# Editing a nanobody against protein canopy homolog 2-like

The target is protein canopy homolog 2-like, from Comatulida.

Target sequence: MANDWLRVCWLVLLPLLQAAAKRDQALYCGACKALIDELEYAITEVESHKMIDVGSFRINPDGTQTQEKVPYAGSEVHLIELFEEICEKMKDYALSTDPVTQKRTYVRFNQRKGEDGLELKNISIDGETSKQLKYACQNVIEDHEEEILEVFRDKKPNKSHHVCSVMSELCSDNGEHDEL

Starting nanobody, numbered sequentially along its chain: QVQLVESGGGLVQTGGSLRLSCAASGRTSSIRLMGWFRQAPGKEREFVSSIYLKSDSTFYANSVKGRFTISRDNAKNTVYLQMNSLKAEDTAVYYCAAQVPPEGNMLEPENYDYWGQGTQVTVSS

Modelled complex:
Amino acid sequence: MANDWLRVCWLVLLPLLQAAAKRDQALYCGACKALIDELEYAITEVESHKMIDVGSFRINPDGTQTQEKVPYAGSEVHLIELFEEICEKMKDYALSTDPVTQKRTYVRFNQRKGEDGLELKNISIDGETSKQLKYACQNVIEDHEEEILEVFRDKKPNKSHHVCSVMSELCSDNGEHDEL
Amino acid sequence: QVQLVESGGGLVQTGGSLRLSCAASGRTSSIRLMGWFRQAPGKEREFVSSIYLKSDSTFYANSVKGRFTISRDNAKNTVYLQMNSLKAEDTAVYYCAAQVPPEGNMLEPENYDYWGQGTQVTVSS
């Protein structure tokens, strides 16, 4: 009994402490931007006409339950399903360091359908970078799930900037222009 | 149908250079990504380098970055791998490969639709 209680407390407290120990701004900014980009792409892959029933707990006088139908693509259901696996996409990202500014950015090296004209040169692919991004991606979801869901529900423009720079402050915005 | 033919392999001393070529023929207009893989004895086929044909974006395994350069000749549907500062661990059969849409992860051999027969590169110390 006492050992089970201590194990539960330790298992809960330990993940919270690890989530609070974020240090690498370039990594977490990159992970946040990649996460939002992957979520947006995944939404475009789903059939646009697919609908889901959003259950109503209200029972009509005839004993039936009114069902509301919403598009599946970009729904909260869709996003929560994506959160379980989306960070695996970080295997498709590599570190890019600007040779002049030394600014670190993380770029997708595997092109997806409809991604033409991306000019990436001399990209070195390193598995350690992918592992670091996956870990950071998971932490971004854990820390900012509600913010991400809000931005997608509200269909805000420039979702990456809103989540990653404005709401979470994981990215530093060099410009003072804020487009909402 | 696409055919890929490699050339330029051979025996070279450590520190030497080789240039591999991969000529594509057939329905080449559908090719989006071309790359090089290598397979050393007793090892699995591993990614070396790739180039997207529309953007000329280039990618390298970390083990070859700075020593190998991928390029292409648009007029000839040919991709080149310039290999400099060769080491004994670069000894392998080098394969040219191509992806058509839908493209997959460039690191995974199973995502490549067309393969060449391979050309041997041997680096003696």

Every structure and binding outcome here comes from prediction, not measurement.

## 1. F59L and G104V

F59L in CDR2 and G104V in CDR3 are together expected to hurt binding greatly. In the starting nanobody, Phe59 rests against a hydrophobic patch formed by target Phe109, Leu120, Ile123 and Ile125, while Gly104 only grazes target Asn110. Leucine may cover the patch less fully, and valine may restrict the loop, but the variant has no reliable pose in which to check either idea. The starting design remains the current lead.

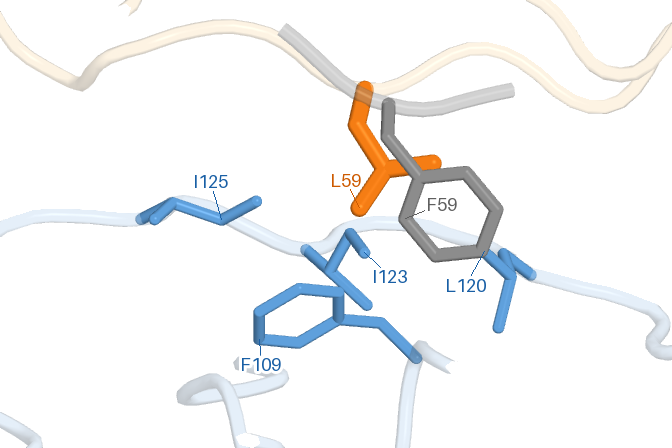
F59L beside target Phe109, Leu120, Ile123 and Ile125, with the old side chain gray, the new one orange and target residues blue. Here and below, any dashes link polar atoms that lie close in one sampled model; the text follows the consensus of the predictions, so the two can differ.

## 2. K54R, S55G, T58D and L107G

This combination is expected to hurt. In the current lead, Lys54 forms a salt bridge with target Asp116, Ser55 touches target Gly117, and Thr58 pairs its backbone with target Leu120, Asn122 and Ile123. Binder Leu107 lies against target Phe109 and Ile125, nonpolar contact that glycine cannot replace. That loss is a plausible cause, but the variant's placement is uncertain and no edit is isolated.

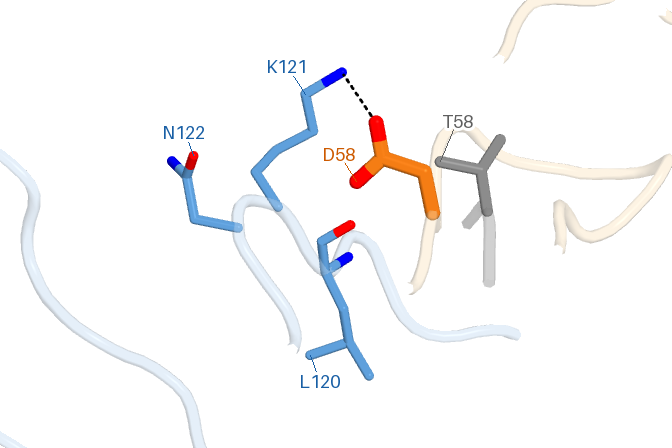
T58D near target Leu120, Lys121 and Asn122.

## 3. Y52L, S57Y, T58Q and N105D

These edits are expected to hurt severely. Binder Tyr52 hydrogen-bonds to the backbone of target Gln111, Ser57 to that of target Leu118 and Leu120, and Asn105 to target Asp92 and Asn110. Leucine lacks a side-chain donor, tyrosine may crowd the serine's site, and aspartate could repel target Asp92. With no dependable model of the variant complex, these remain inferences.

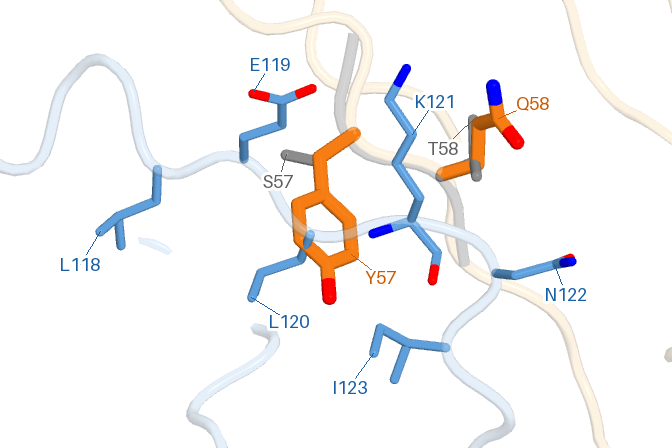
S57Y and T58Q laid onto the earlier design's pose, alongside target Leu118 through Ile123.

## 4. S57A, F59L, G104M and N105D

The set is expected to hurt by a wide margin, and it yields no trustworthy pose. Alanine removes the hydroxyl that binder Ser57 offers to the target backbone, while leucine takes the aromatic ring away from the hydrophobic patch. F59L and N105D both recur from earlier losses, though always alongside other edits.

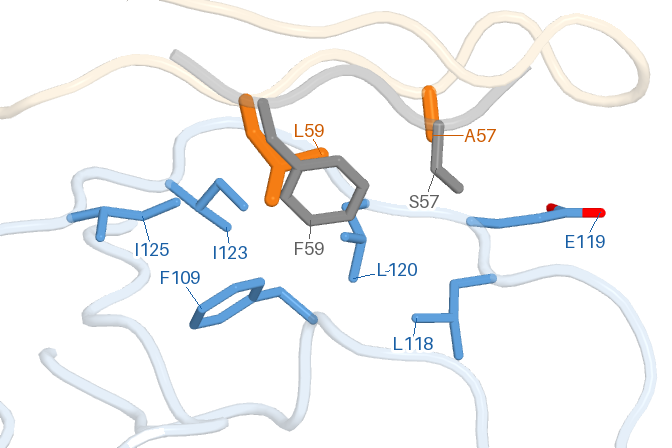
F59L and S57A with target Phe109, Leu118, Glu119, Leu120, Ile123 and Ile125.

## 5. N105S

This single CDR3 edit is expected to help greatly, and the variant becomes the current lead. Binder Asn105 hydrogen-bonds to target Asp92 and Asn110 and presses against the latter, whereas Ser105 keeps only the hydrogen bond to Asn110. The contacts alone do not explain the gain. A smaller polar side chain may let the loop settle more comfortably.

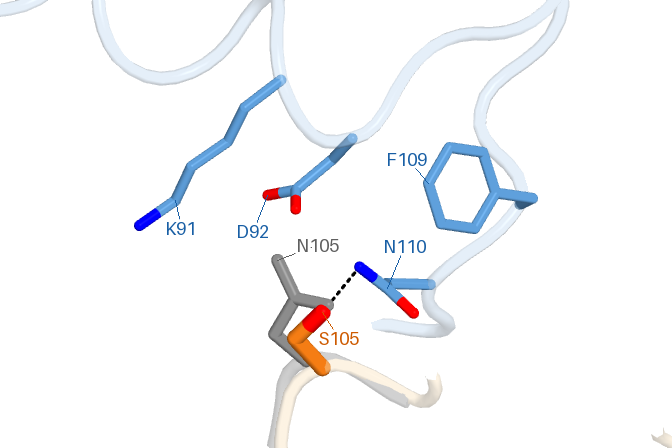
N105S among target Lys91, Asp92, Phe109 and Asn110.

## 6. Y52S

On its own, Y52S in CDR2 is expected to hurt badly. In the current lead, Tyr52 lies against target Gln111 and hydrogen-bonds to the backbone of target Phe109 and Gln111. Serine retains a hydroxyl but is probably too short to deliver it there, and the variant cannot be placed with confidence.

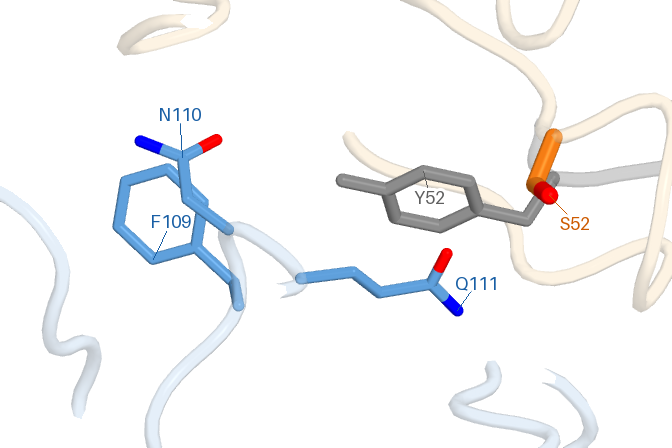
Y52S beside target Phe109, Asn110 and Gln111.

## 7. K54R and S55V

The two CDR2 edits are expected to hurt sharply. Binder Lys54 pairs with target Asp116, and Ser55 now only brushes target Gln111 and Glu119. Arginine preserves the charge, so its shape or valine's nonpolar branching may be at fault. The variant's pose is unresolved, and the old contacts do not account for so large a loss.

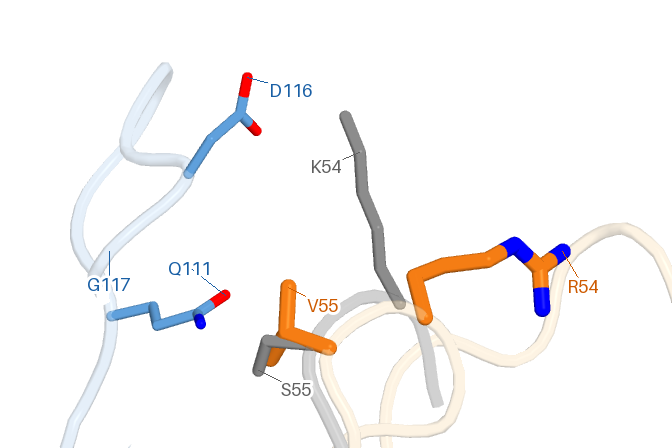
K54R and S55V laid onto the earlier design's pose, near target Gln111, Asp116 and Gly117.

## 8. Y52N, S55N, F59G and L107Y

Together these edits are expected to hurt heavily. Glycine strips the binder's Phe59 ring from the hydrophobic patch, Asn52 has less reach toward the target backbone, and Tyr107 brings a larger, more polar group toward target Phe109 and Ile125. Any of these changes could contribute, and no credible pose emerges to distinguish them.

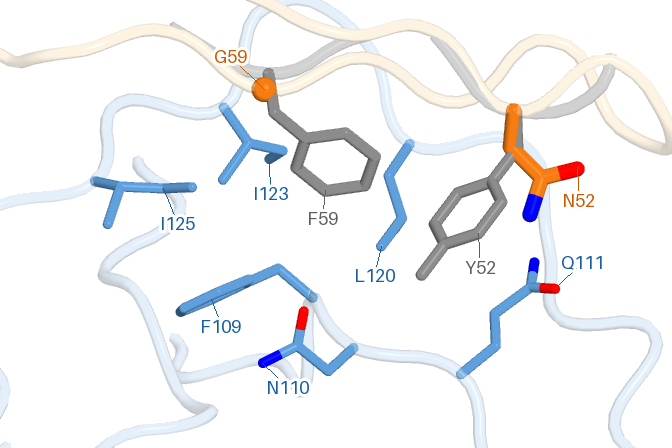
F59G and Y52N laid onto the earlier design's pose, with target Phe109, Gln111, Leu120, Ile123 and Ile125.

## 9. Y52H

Histidine at binder position 52 is expected to hurt greatly, leaving the binding geometry uncertain. Like tyrosine, it is aromatic and can donate a hydrogen bond, but it is shorter. Taken with Y52S, this suggests that reaching the backbone of target Phe109 and Gln111 requires length as well as polarity.

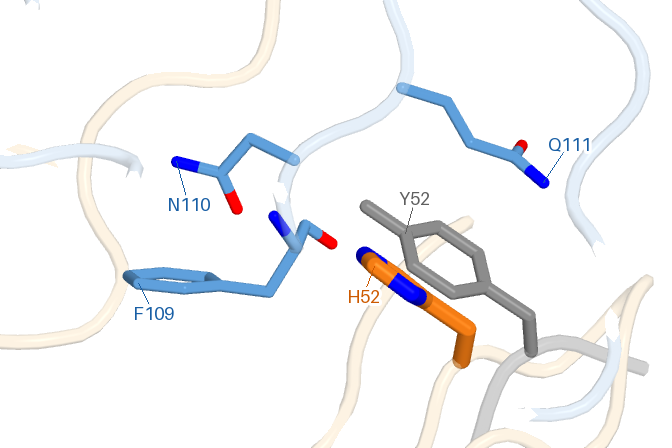
Y52H near target Phe109, Asn110 and Gln111.

## 10. Y52F, S57D, F59W and L107I

Though mostly conservative, these edits are expected to hurt severely. On the binder, Phe52 lacks tyrosine's hydroxyl, and Asp57 would bring negative charge toward the backbone of target Leu118 and Leu120. Binder Trp59 and Ile107 stay hydrophobic but reshape the surface facing target Phe109. The modelled complex is too uncertain to show which change matters.

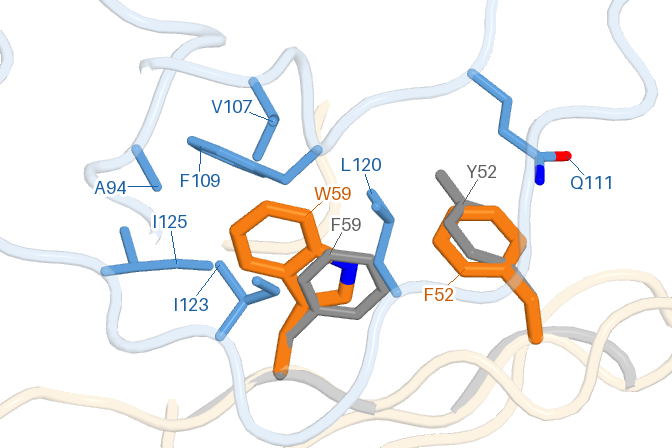
F59W and Y52F laid onto the earlier design's pose, with target residues including Phe109, Gln111, Leu120 and Ile123.

## 11. Y52R

Y52R is expected to hurt, though less than Y52S or Y52H. Binder Arg52 still hydrogen-bonds to the backbone of target Phe109 and lies along target Gln111, but its bond to Gln111 no longer goes to the backbone. A long donor side chain appears to reproduce part of tyrosine's role. The current lead keeps Tyr52.

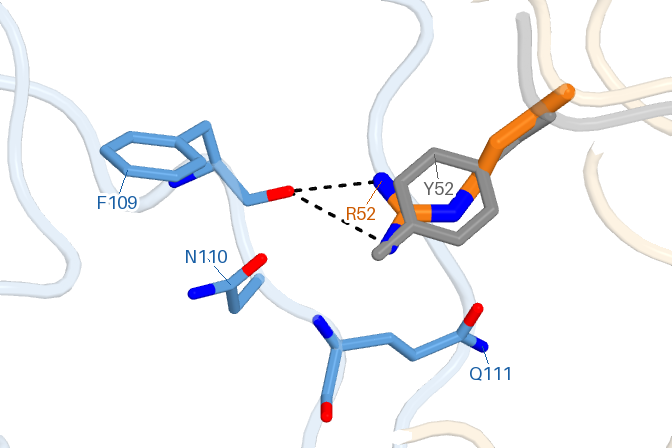
Y52R with target Phe109, Asn110 and Gln111.

## 12. S105R

Arginine at binder position 105 is expected to hurt. It trades serine's hydrogen bond to target Asn110 for a salt bridge with target Asp92 and packing against target Lys91, Asp92 and Asn110. Its positive charge also sits close to target Lys89 and Lys91. Repulsion or bulk may outweigh the added contacts, consistent with a preference for a small, neutral residue here.

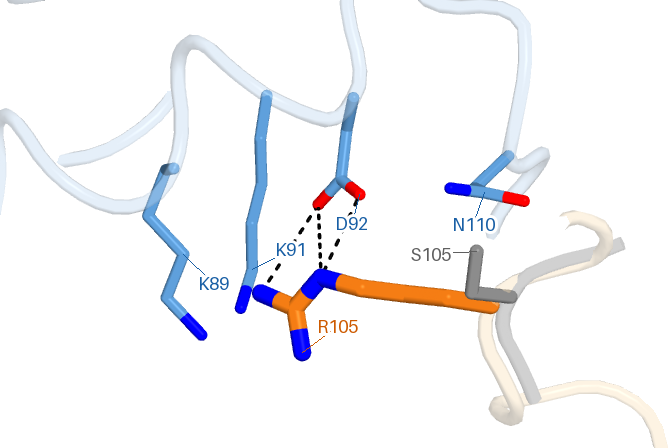
S105R among target Lys89, Lys91, Asp92 and Asn110.

## 13. S57E

This CDR2 edit is expected to hurt greatly. Binder Ser57 sits against target Leu120 and hydrogen-bonds to the backbone of target Leu118 and Leu120. Glutamate is longer and its charged side chain cannot donate to backbone carbonyls, so it probably fits this site poorly, although no reliable pose confirms that.

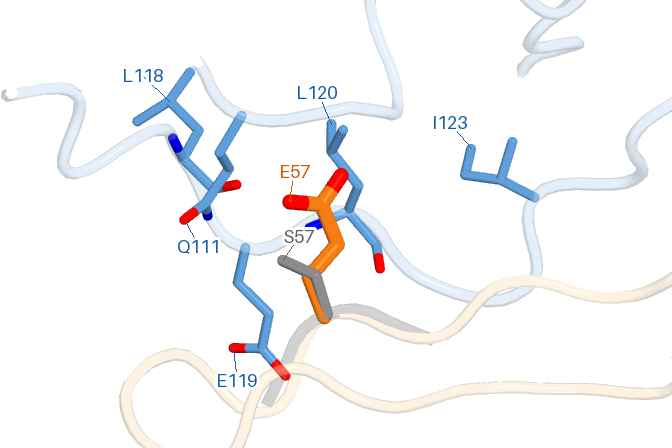
S57E laid onto the earlier design's pose, near target Gln111, Leu118, Glu119, Leu120 and Ile123.

## 14. Y52R, S55T, P102S and E103Y

These CDR2 and CDR3 edits are expected to help, and all pass into the current lead. Binder Tyr103 packs against target Arg112 and Lys113, whereas Glu103 has no lasting contact; aromatic rings generally suit such long, cationic side chains. Binder Thr55 meets target Glu119, while position 102 stays without a stable partner. Binder Arg52 keeps the bond to the target Phe109 backbone and the packing on target Gln111, but loses the bond to the latter.

Because Y52R alone is unfavorable, the gain presumably comes from the other edits or from their interplay with it.

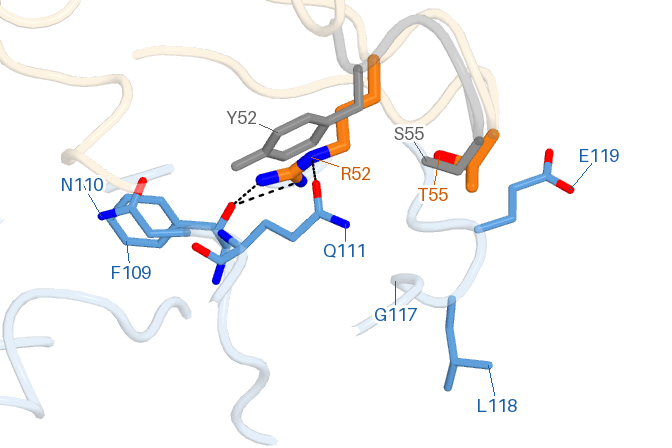
Y52R and S55T with target Phe109 through Gln111 and Gly117 through Glu119.

## 15. Q99K and M106I

The CDR3 pair is expected to help and is carried forward. Binder position 99 has no persistent target contact before or after. Binder Ile106, like methionine, rests on target Phe109 and makes a backbone hydrogen bond to target Asn110. Nearby, binder Gly104 gains a backbone-to-backbone bond with target Gln111, while Ser105 loses its bond to target Asn110. The benefit may therefore come from a shift in loop shape, which cannot be assigned to either edit.

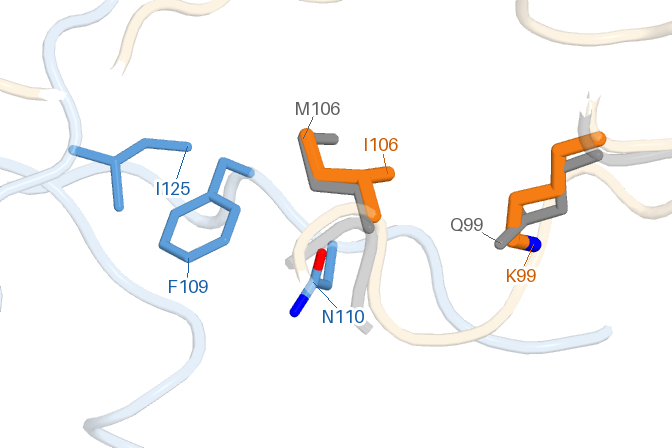
M106I and Q99K, shown with target Phe109, Asn110 and Ile125.

## 16. R52K, T55L, S57H and F59R

This reworking of CDR2 is expected to hurt greatly, so the current lead stands. The modelled nanobody adopts a different pose: its Lys52 and Arg59 form salt bridges with target Glu145 and Glu84, respectively, Lys52 and Leu55 touch target Ile80, and His57 touches target Val77. A charge facing the hydrophobic patch and a ring in place of binder Ser57 plausibly disfavor the original pose, and the new contacts do not appear to compensate.

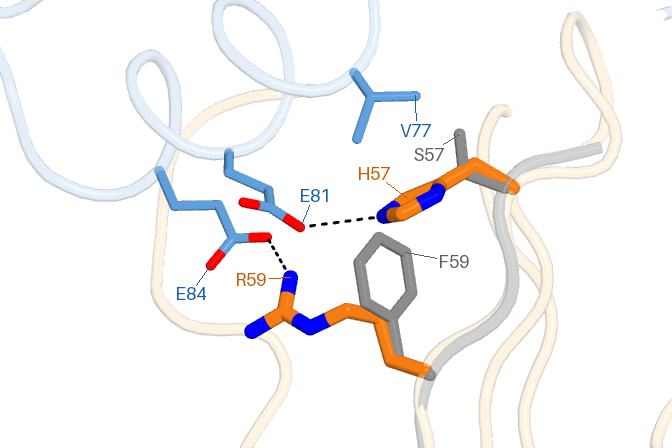
F59R and S57H near target Val77, Glu81 and Glu84, with the old binder laid onto the new pose.

## 17. Y103R

Y103R is expected to hurt and is not kept. Binder Arg103 gives up tyrosine's packing on target Arg112 and Lys113, perhaps through charge repulsion, and only skims target Gln111. Binder Gly104 also loses its backbone bond with that glutamine, while Ser105 regains its bond to target Asn110. This supports a contribution from Tyr103.

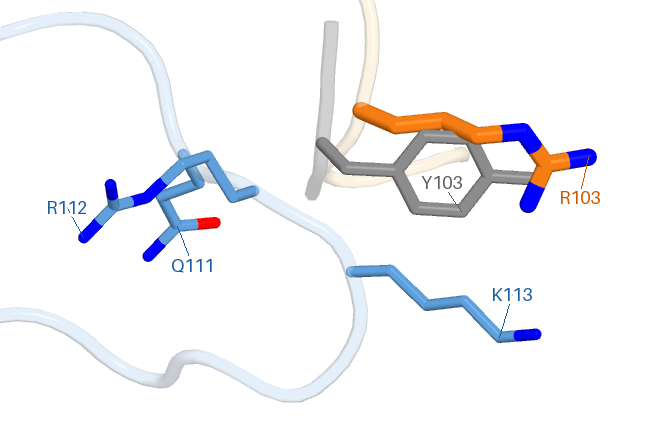
Y103R beside target Gln111, Arg112 and Lys113.

## The resulting design

The best design overall is that of trial 15, carrying Y52R, S55T, Q99K, P102S, E103Y, N105S and M106I. It is predicted to bind far better than the starting nanobody, and its interface is modelled with confidence. In this complex, binder Ser102 also hydrogen-bonds to target Gln111.

Final sequence: QVQLVESGGGLVQTGGSLRLSCAASGRTSSIRLMGWFRQAPGKEREFVSSIRLKTDSTFYANSVKGRFTISRDNAKNTVYLQMNSLKAEDTAVYYCAAKVPSYGSILEPENYDYWGQGTQVTVSS

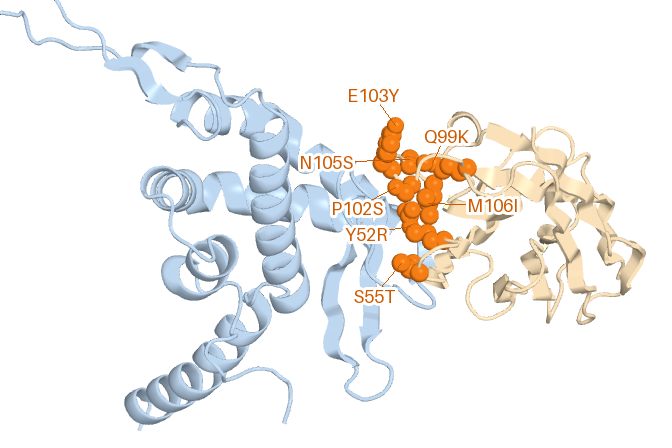
The whole final complex, with the target pale blue, the binder pale orange and side chains that differ from the start as orange spheres.

## What this target wants from a binder

The predictions favor a binder that pairs backbone to backbone with the target stretch from Leu120 to Ile125, here through Thr58 and framework residues Tyr60 and Asn62. They also favor hydrophobic cover, from binder Phe59, Ile106 and Leu107, over the patch around target Phe109. Every variant altering binder position 58, 59 or 107 fares worse, although none isolates that change.

Around this core, the predictions favor a small hydrogen-bond donor at binder position 57 and a long one at 52, where tyrosine does best in single edits and arginine serves in combination. In CDR3, they favor tyrosine at 103 against target Arg112 and Lys113, and a small, neutral serine at 105, with Gly104 retained between them.

They disfavor short side chains at binder position 52, glutamate at 57, and arginine at 103 or 105, where the target already carries positive charge.